# Designing a minibinder against a Myxococcota nucleotidyltransferase family protein

The target was a nucleotidyltransferase family protein from Myxococcota.

Target sequence: MNIVDELHAIAGALRDAGIPYAVCGGIAVTAHGATRSTKDIDIAIAREHLTSALAAVAPLGYSIPAAPMTFGVGTAQERHVQRVNKIVGAHHLVLDLLIAEAAYQGVLDDRIEVALPAGTVAFVSRETLLRMKRLAGRAIDLADIEKLEGGSDA

Starting binder sequence: MKVTLALTKKQEKEAYKKGILTSKNVTKKVTVKPGEKPPAEFYDDDNLPEIIANEIEDYVFVEIEI

This is the structural model for those sequences.
Amino acid sequence: MNIVDELHAIAGALRDAGIPYAVCGGIAVTAHGATRSTKDIDIAIAREHLTSALAAVAPLGYSIPAAPMTFGVGTAQERHVQRVNKIVGAHHLVLDLLIAEAAYQGVLDDRIEVALPAGTVAFVSRETLLRMKRLAGRAIDLADIEKLEGGSDA
Amino acid sequence: MKVTLALTKKQEKEAYKKGILTSKNVTKKVTVKPGEKPPAEFYDDDNLPEIIANEIEDYVFVEIEI
Repeated sequence: MNIVDELHAIAGALRDAGIPYAVCGGIAVTAHGATRSTKDIDIAIAREHLTSALAAVAPLGYSIPAAPMTFGVGTAQERHVQRVNKIVGAHHLVLDLLIAEAAYQGVLDDRIEVALPAGTVAFVSRETLLRMKRLAGRAIDLADIEKLEGGSDA
Repeated sequence: MKVTLALTKKQEKEAYKKGILTSKNVTKKVTVKPGEKPPAEFYDDDNLPEIIANEIEDYVFVEIEI
């Protein structure tokens, strides 16, 4: 299985269902010009579309939802993520749906359409991606920020 | 191949009902309590979830062989 093929399948299903979305996380880092590998597909959606998004991706095999994740409960950094697993034969793929509310409010607002060989895919803007990485603040996120900002001068 | 899933008790029950989990394929099961970190095998750079367990209920870490 190929993560790029999976991305196009998921994006197509969301578009066909009329669900506004934006790809974020590691794939978006690559789309904004900083190479790195990733195994997860991270997509932002609005809370009101969570149920329909789950229904849209289930026929693609993303049908095993994880326990809901909440970060920073009651703080300015509060964030909600719904993981959905796909298991086919010996292959395991992960789709993380980042909910565009609380600290992720507004992440869909400036999304960009990127023309890829297999079709157009919507991504978070560069500035939104940086904001999302700063919220997460892990070592990999800080490294991604450095790459995206050029890793340059103080 | 081994796969680890983080499920609520309700989701675990549904996964057994759907045949995703079976007595034959479950190789390990660990309950994670509110406020505790997931087991270390959830942490790697490509798959680091931005996860903190639900603050009020347990969830179940289940390893299956596929």

All structures and binding outcomes described here were computed by a predictive model rather than measured.

## The binder's strands, loops and second helix

The first design carried A6→P + I20→D. Binder A6, in the first strand, had been hydrogen-bonded backbone to backbone with target A67, while the loop residue I20 rested against target I64. Computed binding went down, and the complex could not be modelled reliably. Proline lacks a backbone NH and aspartate is a poor partner for a hydrocarbon side chain, so either could have been responsible.

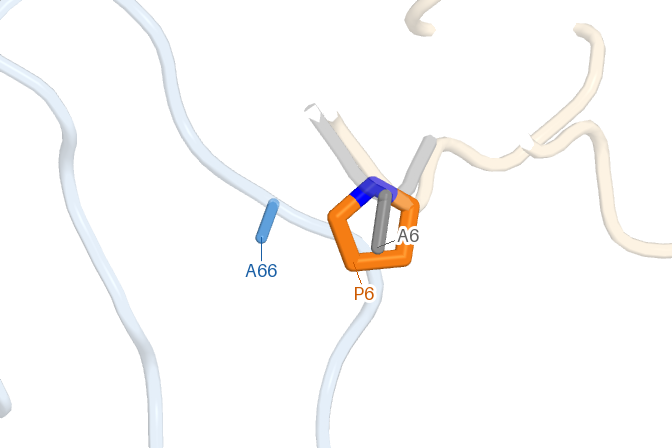
A6→P is shown near target A66, with the old side chain gray, the new one orange and target residues blue. Here and below, any dashes link polar atoms that lie close in one sampled model; the description keeps to bonds found in a majority of the models.

L48→W + P49→L altered the binder's second helix, where L48 had grazed target R138 and P49 had grazed target F71, R83 and R138. Computed binding stayed about level. Neither new side chain held a lasting contact, suggesting that the added hydrophobic bulk found nothing to grip.

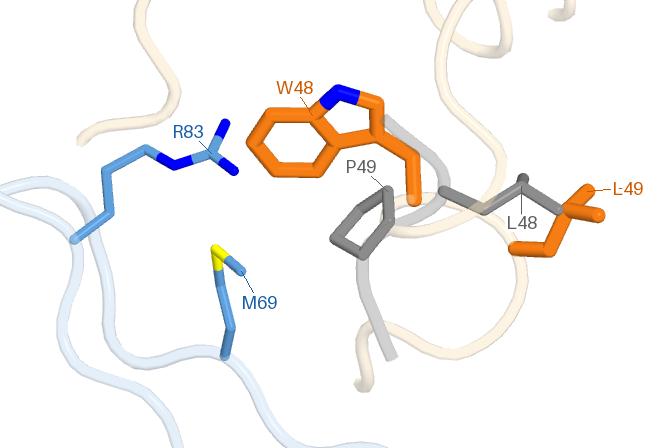
L48→W + P49→L is shown with target M69 and R83.

Binder T8, in a loop, and Y59, in the third strand, both lay against target A67 before T8→I + Y59→F. The pair was predicted to impair binding severely, and no dependable binding mode emerged. Each substitution removed a hydroxyl group, but their effects could not be separated here.

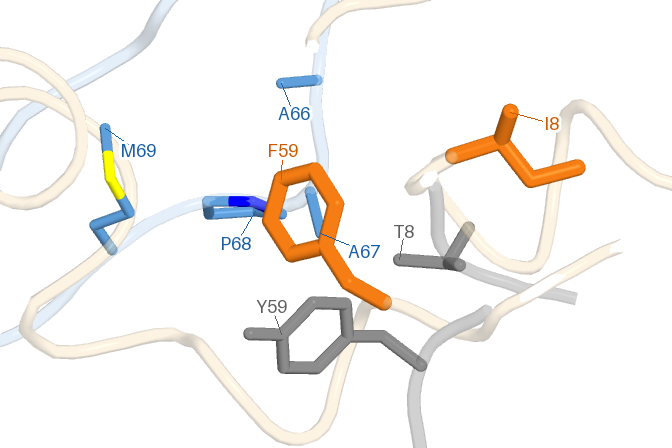
T8→I + Y59→F is shown with target A66, A67, P68 and M69.

N54→D changed a binder loop residue that had no persistent contact with the target. It made little difference to computed binding. The aspartate also stayed unengaged, which probably explained the tolerance. The binder shifted, bringing its P49 against target M69 while its M1 left target H92 and its I51 left target M69.

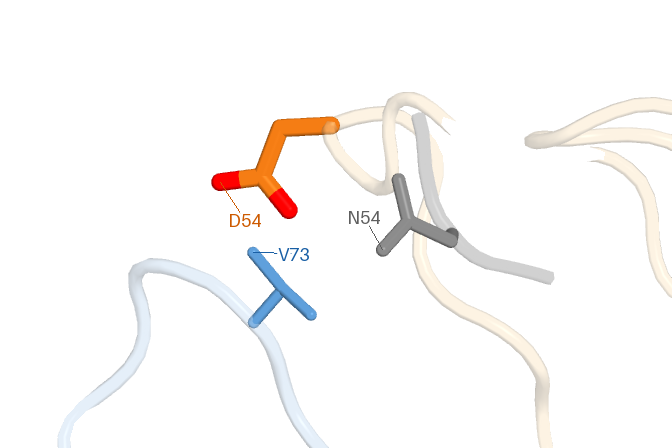
N54→D is shown near target V73.

## Contacts around target H92, A67 and I64

The starting binder remained the best design so far, and V3→H replaced its first-strand valine that leaned on target H92. Computed binding fell, with no trustworthy placement of the binder. A small nonpolar side chain may have fitted this spot better than a larger, more polar ring.

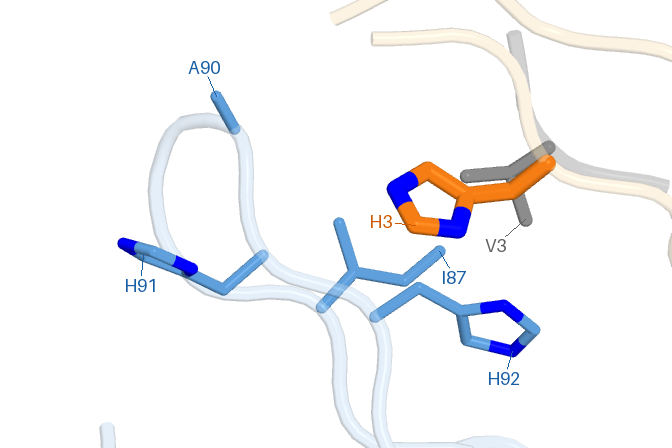
V3→H is shown with target I87, A90, H91 and H92.

In L7→N + E50→Q, the binder gave up a first-strand leucine that brushed target P65, A66 and A67, and a second-helix glutamate that formed a salt bridge with target R138. This was predicted to impair binding, and the arrangement of the complex became uncertain. Asparagine favors strands less than leucine does, and glutamine cannot form a salt bridge, but neither substitution was tested alone.

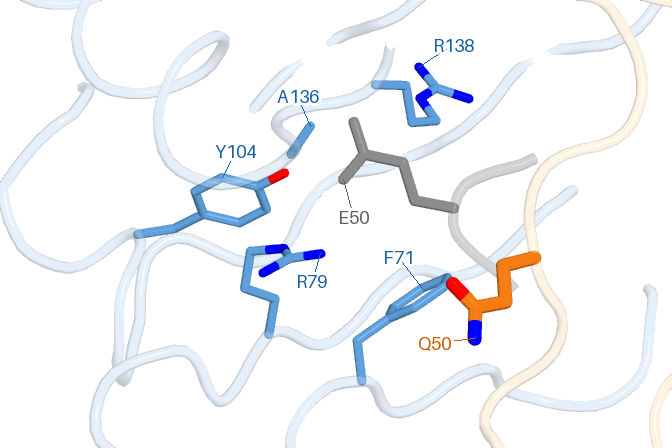
E50→Q is shown with target F71, R79, Y104, A136 and R138.

T8→L changed only the binder threonine beside target A67. Computed binding dropped steeply, again without a reliable model of the complex. Both designs with a larger hydrophobic residue here had fared very poorly, so the loop probably needed threonine's small size or its hydroxyl.

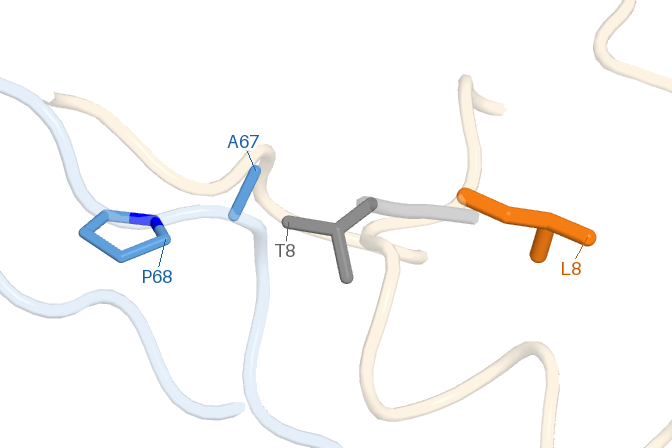
T8→L is shown with target A67 and P68.

I20→L exchanged the binder isoleucine touching target I64 for its isomer. Computed binding hardly moved. Leucine kept the contact, while the binder shifted and its P49 met target M69. Either branching pattern apparently served this hydrophobic site, but the substitution was not kept.

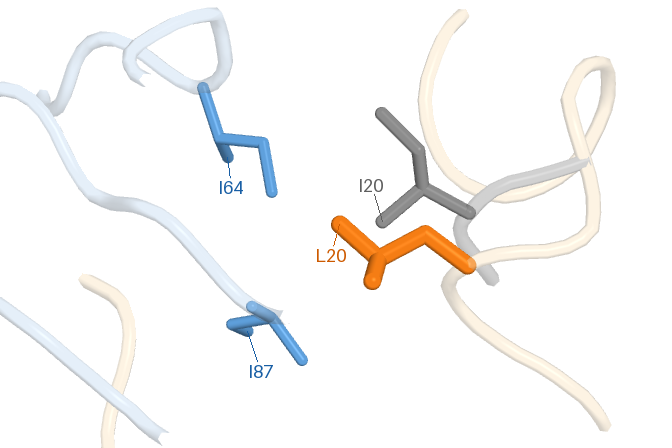
I20→L is shown with target I64 and I87.

## The second helix and target M69, F71 and R83

I51→P + I52→E replaced two helical binder residues that lay on target F71, with I51 also reaching target M69. The design was predicted to bind about as well as the starting binder. In a shifted complex, P51 only skimmed target F71, while E52 lay against target F71 and G72. Glutamate's methylene groups may have supplied some of the surface that isoleucine had offered.

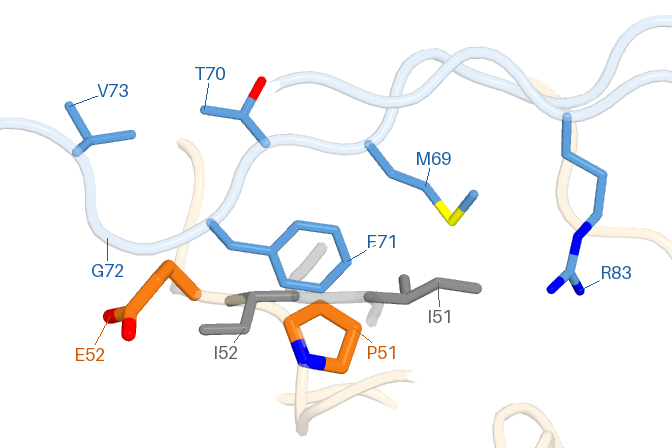
I51→P + I52→E is shown with target M69, T70, F71, G72, V73 and R83.

E50→Y removed the binder glutamate paired with target R138. Computed binding went up, making this the best design so far. The tyrosine hydrogen-bonded to the backbone of target A67 and nestled against target A67, M69 and R83, while binder I51 lost touch with M69. Covering this partly nonpolar patch was apparently worth more than the salt bridge.

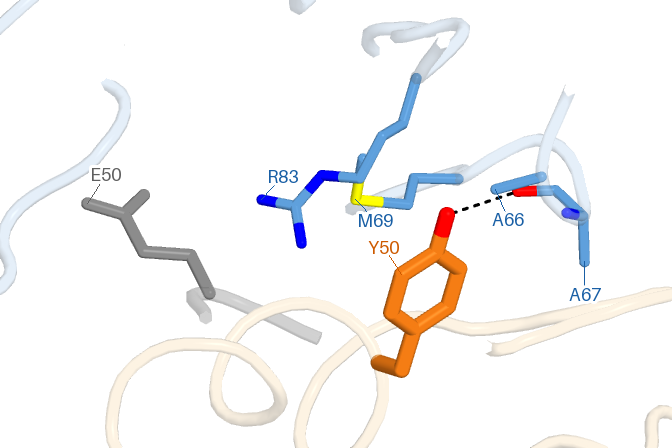
E50→Y is shown with target A66, A67, M69 and R83.

P49→D + E55→Y was built on that design, in which binder P49 touched target M69 and the loop residue E55 made only glancing contact with target T70. The pair was predicted to improve binding greatly, and both substitutions were carried forward. D49 formed salt bridges with target R83 and R138, despite lying near the like-charged target D96. Y55 spread across target A67, P68 and M69. Charge pairing and added nonpolar contact were both plausible contributors, in unknown shares.

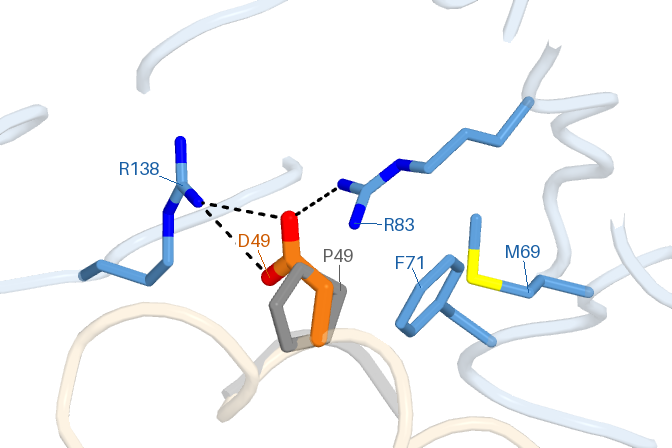
P49→D is shown with target M69, F71, R83 and R138.

Y50→E restored the original residue where the binder's tyrosine now contacted target A66, M69 and R83. Computed binding went down sharply, so tyrosine stayed. The glutamate made salt bridges with target R83 and R138 and sat near target D96. Binder D49 moved away from D96 but lost its bridge to R138, and binder Q11 lost contact with target A66. The neighboring acids probably competed for the arginines while leaving the nonpolar patch uncovered.

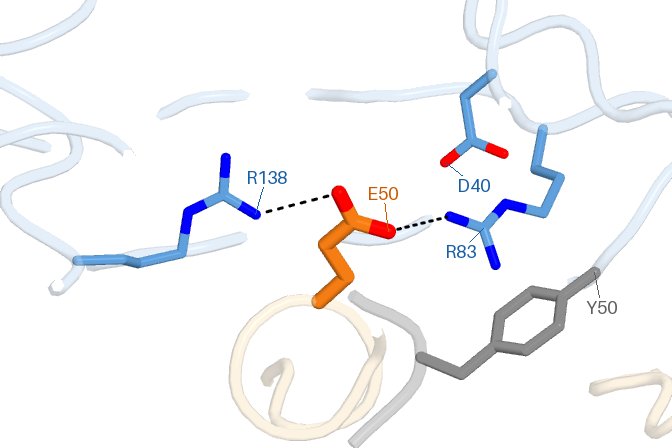
Y50→E is shown with target D40, R83 and R138.

## The strand pairing and the surface from target A66 to V73

A6→V + I52→E changed the binder alanine paired with the backbone of target A67 and the isoleucine resting on target F71. Computed binding rose, and this became the best design so far. V6 kept the backbone hydrogen bond and E52 stayed against F71, while binder Q11 lost a side contact with target A66. These contacts did not explain the gain. Valine's preference for strands might have steadied the pairing, but neither substitution was isolated.

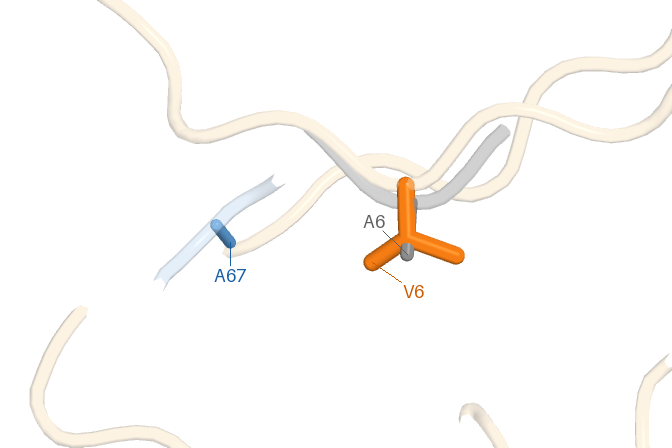
A6→V is shown with target A67.

Y50→M replaced the binder ring lying against target A66, M69 and R83. Computed binding was essentially unchanged, and tyrosine was retained. Methionine touched M69 and R83 only lightly, binder D49 lost its bridge to target R138, and binder Q11 regained target A66. An aromatic ring therefore seemed dispensable. Given the result with glutamate, what mattered may have been a largely nonpolar, uncharged neighbor for D49.

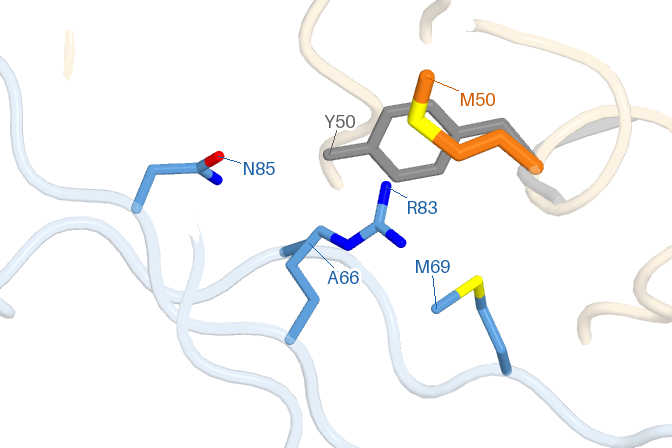
Y50→M is shown with target A66, M69, R83 and N85.

Y55→F removed the hydroxyl from the binder tyrosine covering target A67 and M69. This was predicted neither to improve nor to impair binding appreciably, and it was not adopted. Phenylalanine contacted target A67, P68 and M69, while binder Y50 lost target A66. The ring, rather than its hydroxyl, probably did the work at position 55.

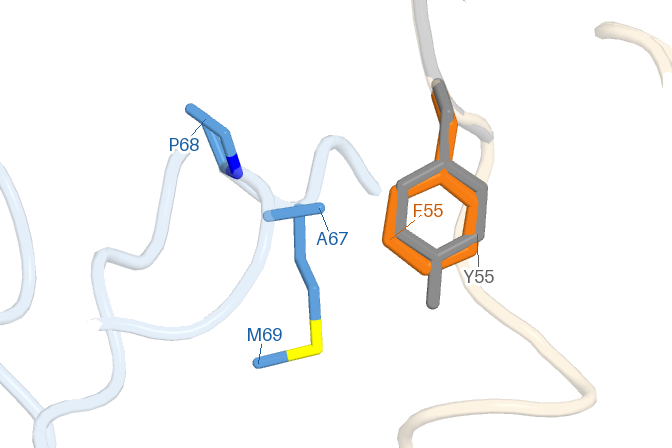
Y55→F is shown with target A67, P68 and M69.

V6→A + N54→D altered two binder residues with backbone hydrogen bonds, V6 to target A67 and N54 to target T70. By this stage N54 also touched target V73. Computed binding declined. All these contacts survived and binder Q11 regained target A66, so the contacts offered no explanation. The earlier neutral result for N54→D pointed toward the loss of valine, though only tentatively, because position 54 had not then been engaged with the target.

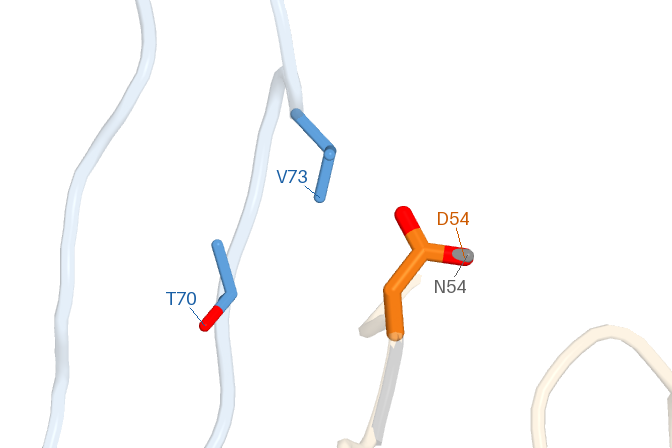
N54→D is shown with target T70 and V73.

## What the target wanted from a binder

The best design overall carried A6→V + P49→D + E50→Y + I52→E + E55→Y. Its computed binding was far above that of the starting binder, and its interface was predicted with confidence.

Final binder sequence: MKVTLVLTKKQEKEAYKKGILTSKNVTKKVTVKPGEKPPAEFYDDDNLDYIEANYIEDYVFVEIEI

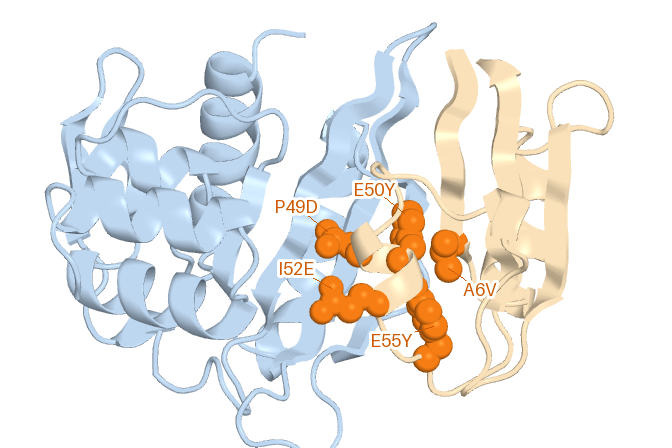
The whole final complex is shown with the target pale blue, the binder pale orange and the side chains that differ from the start as orange spheres.

The predictions favored a binder that gripped the target stretch from P65 to T70 through its backbone. Binder position 6 paired with target A67, with valine tentatively preferred, while binder Q11 hydrogen-bonded to the backbone of target P65, A66 and A67, and binder N54 to that of T70. Threonine suited binder position 8, beside this pairing.

Around target M69, the predictions favored a largely nonpolar side chain at binder position 50, either tyrosine or methionine, and an aromatic ring at 55, either tyrosine or phenylalanine. That ring had arrived together with an aspartate at 49, which paired with target R83 and R138. Binder E52 and A53 covered target F71. Farther out, the model kept nonpolar binder residues on the target: V3 on H92, L5 on N85, isoleucine or leucine at 20 on I64, and I66 on I87 and A90.

The predictions argued most strongly against larger hydrophobic residues at binder position 8 and a second acid at 50 beside D49. They also disfavored histidine at 3. Proline at 6 with aspartate at 20, and asparagine at 7 with glutamine at 50, were unfavorable as pairs, with the blame within each unresolved.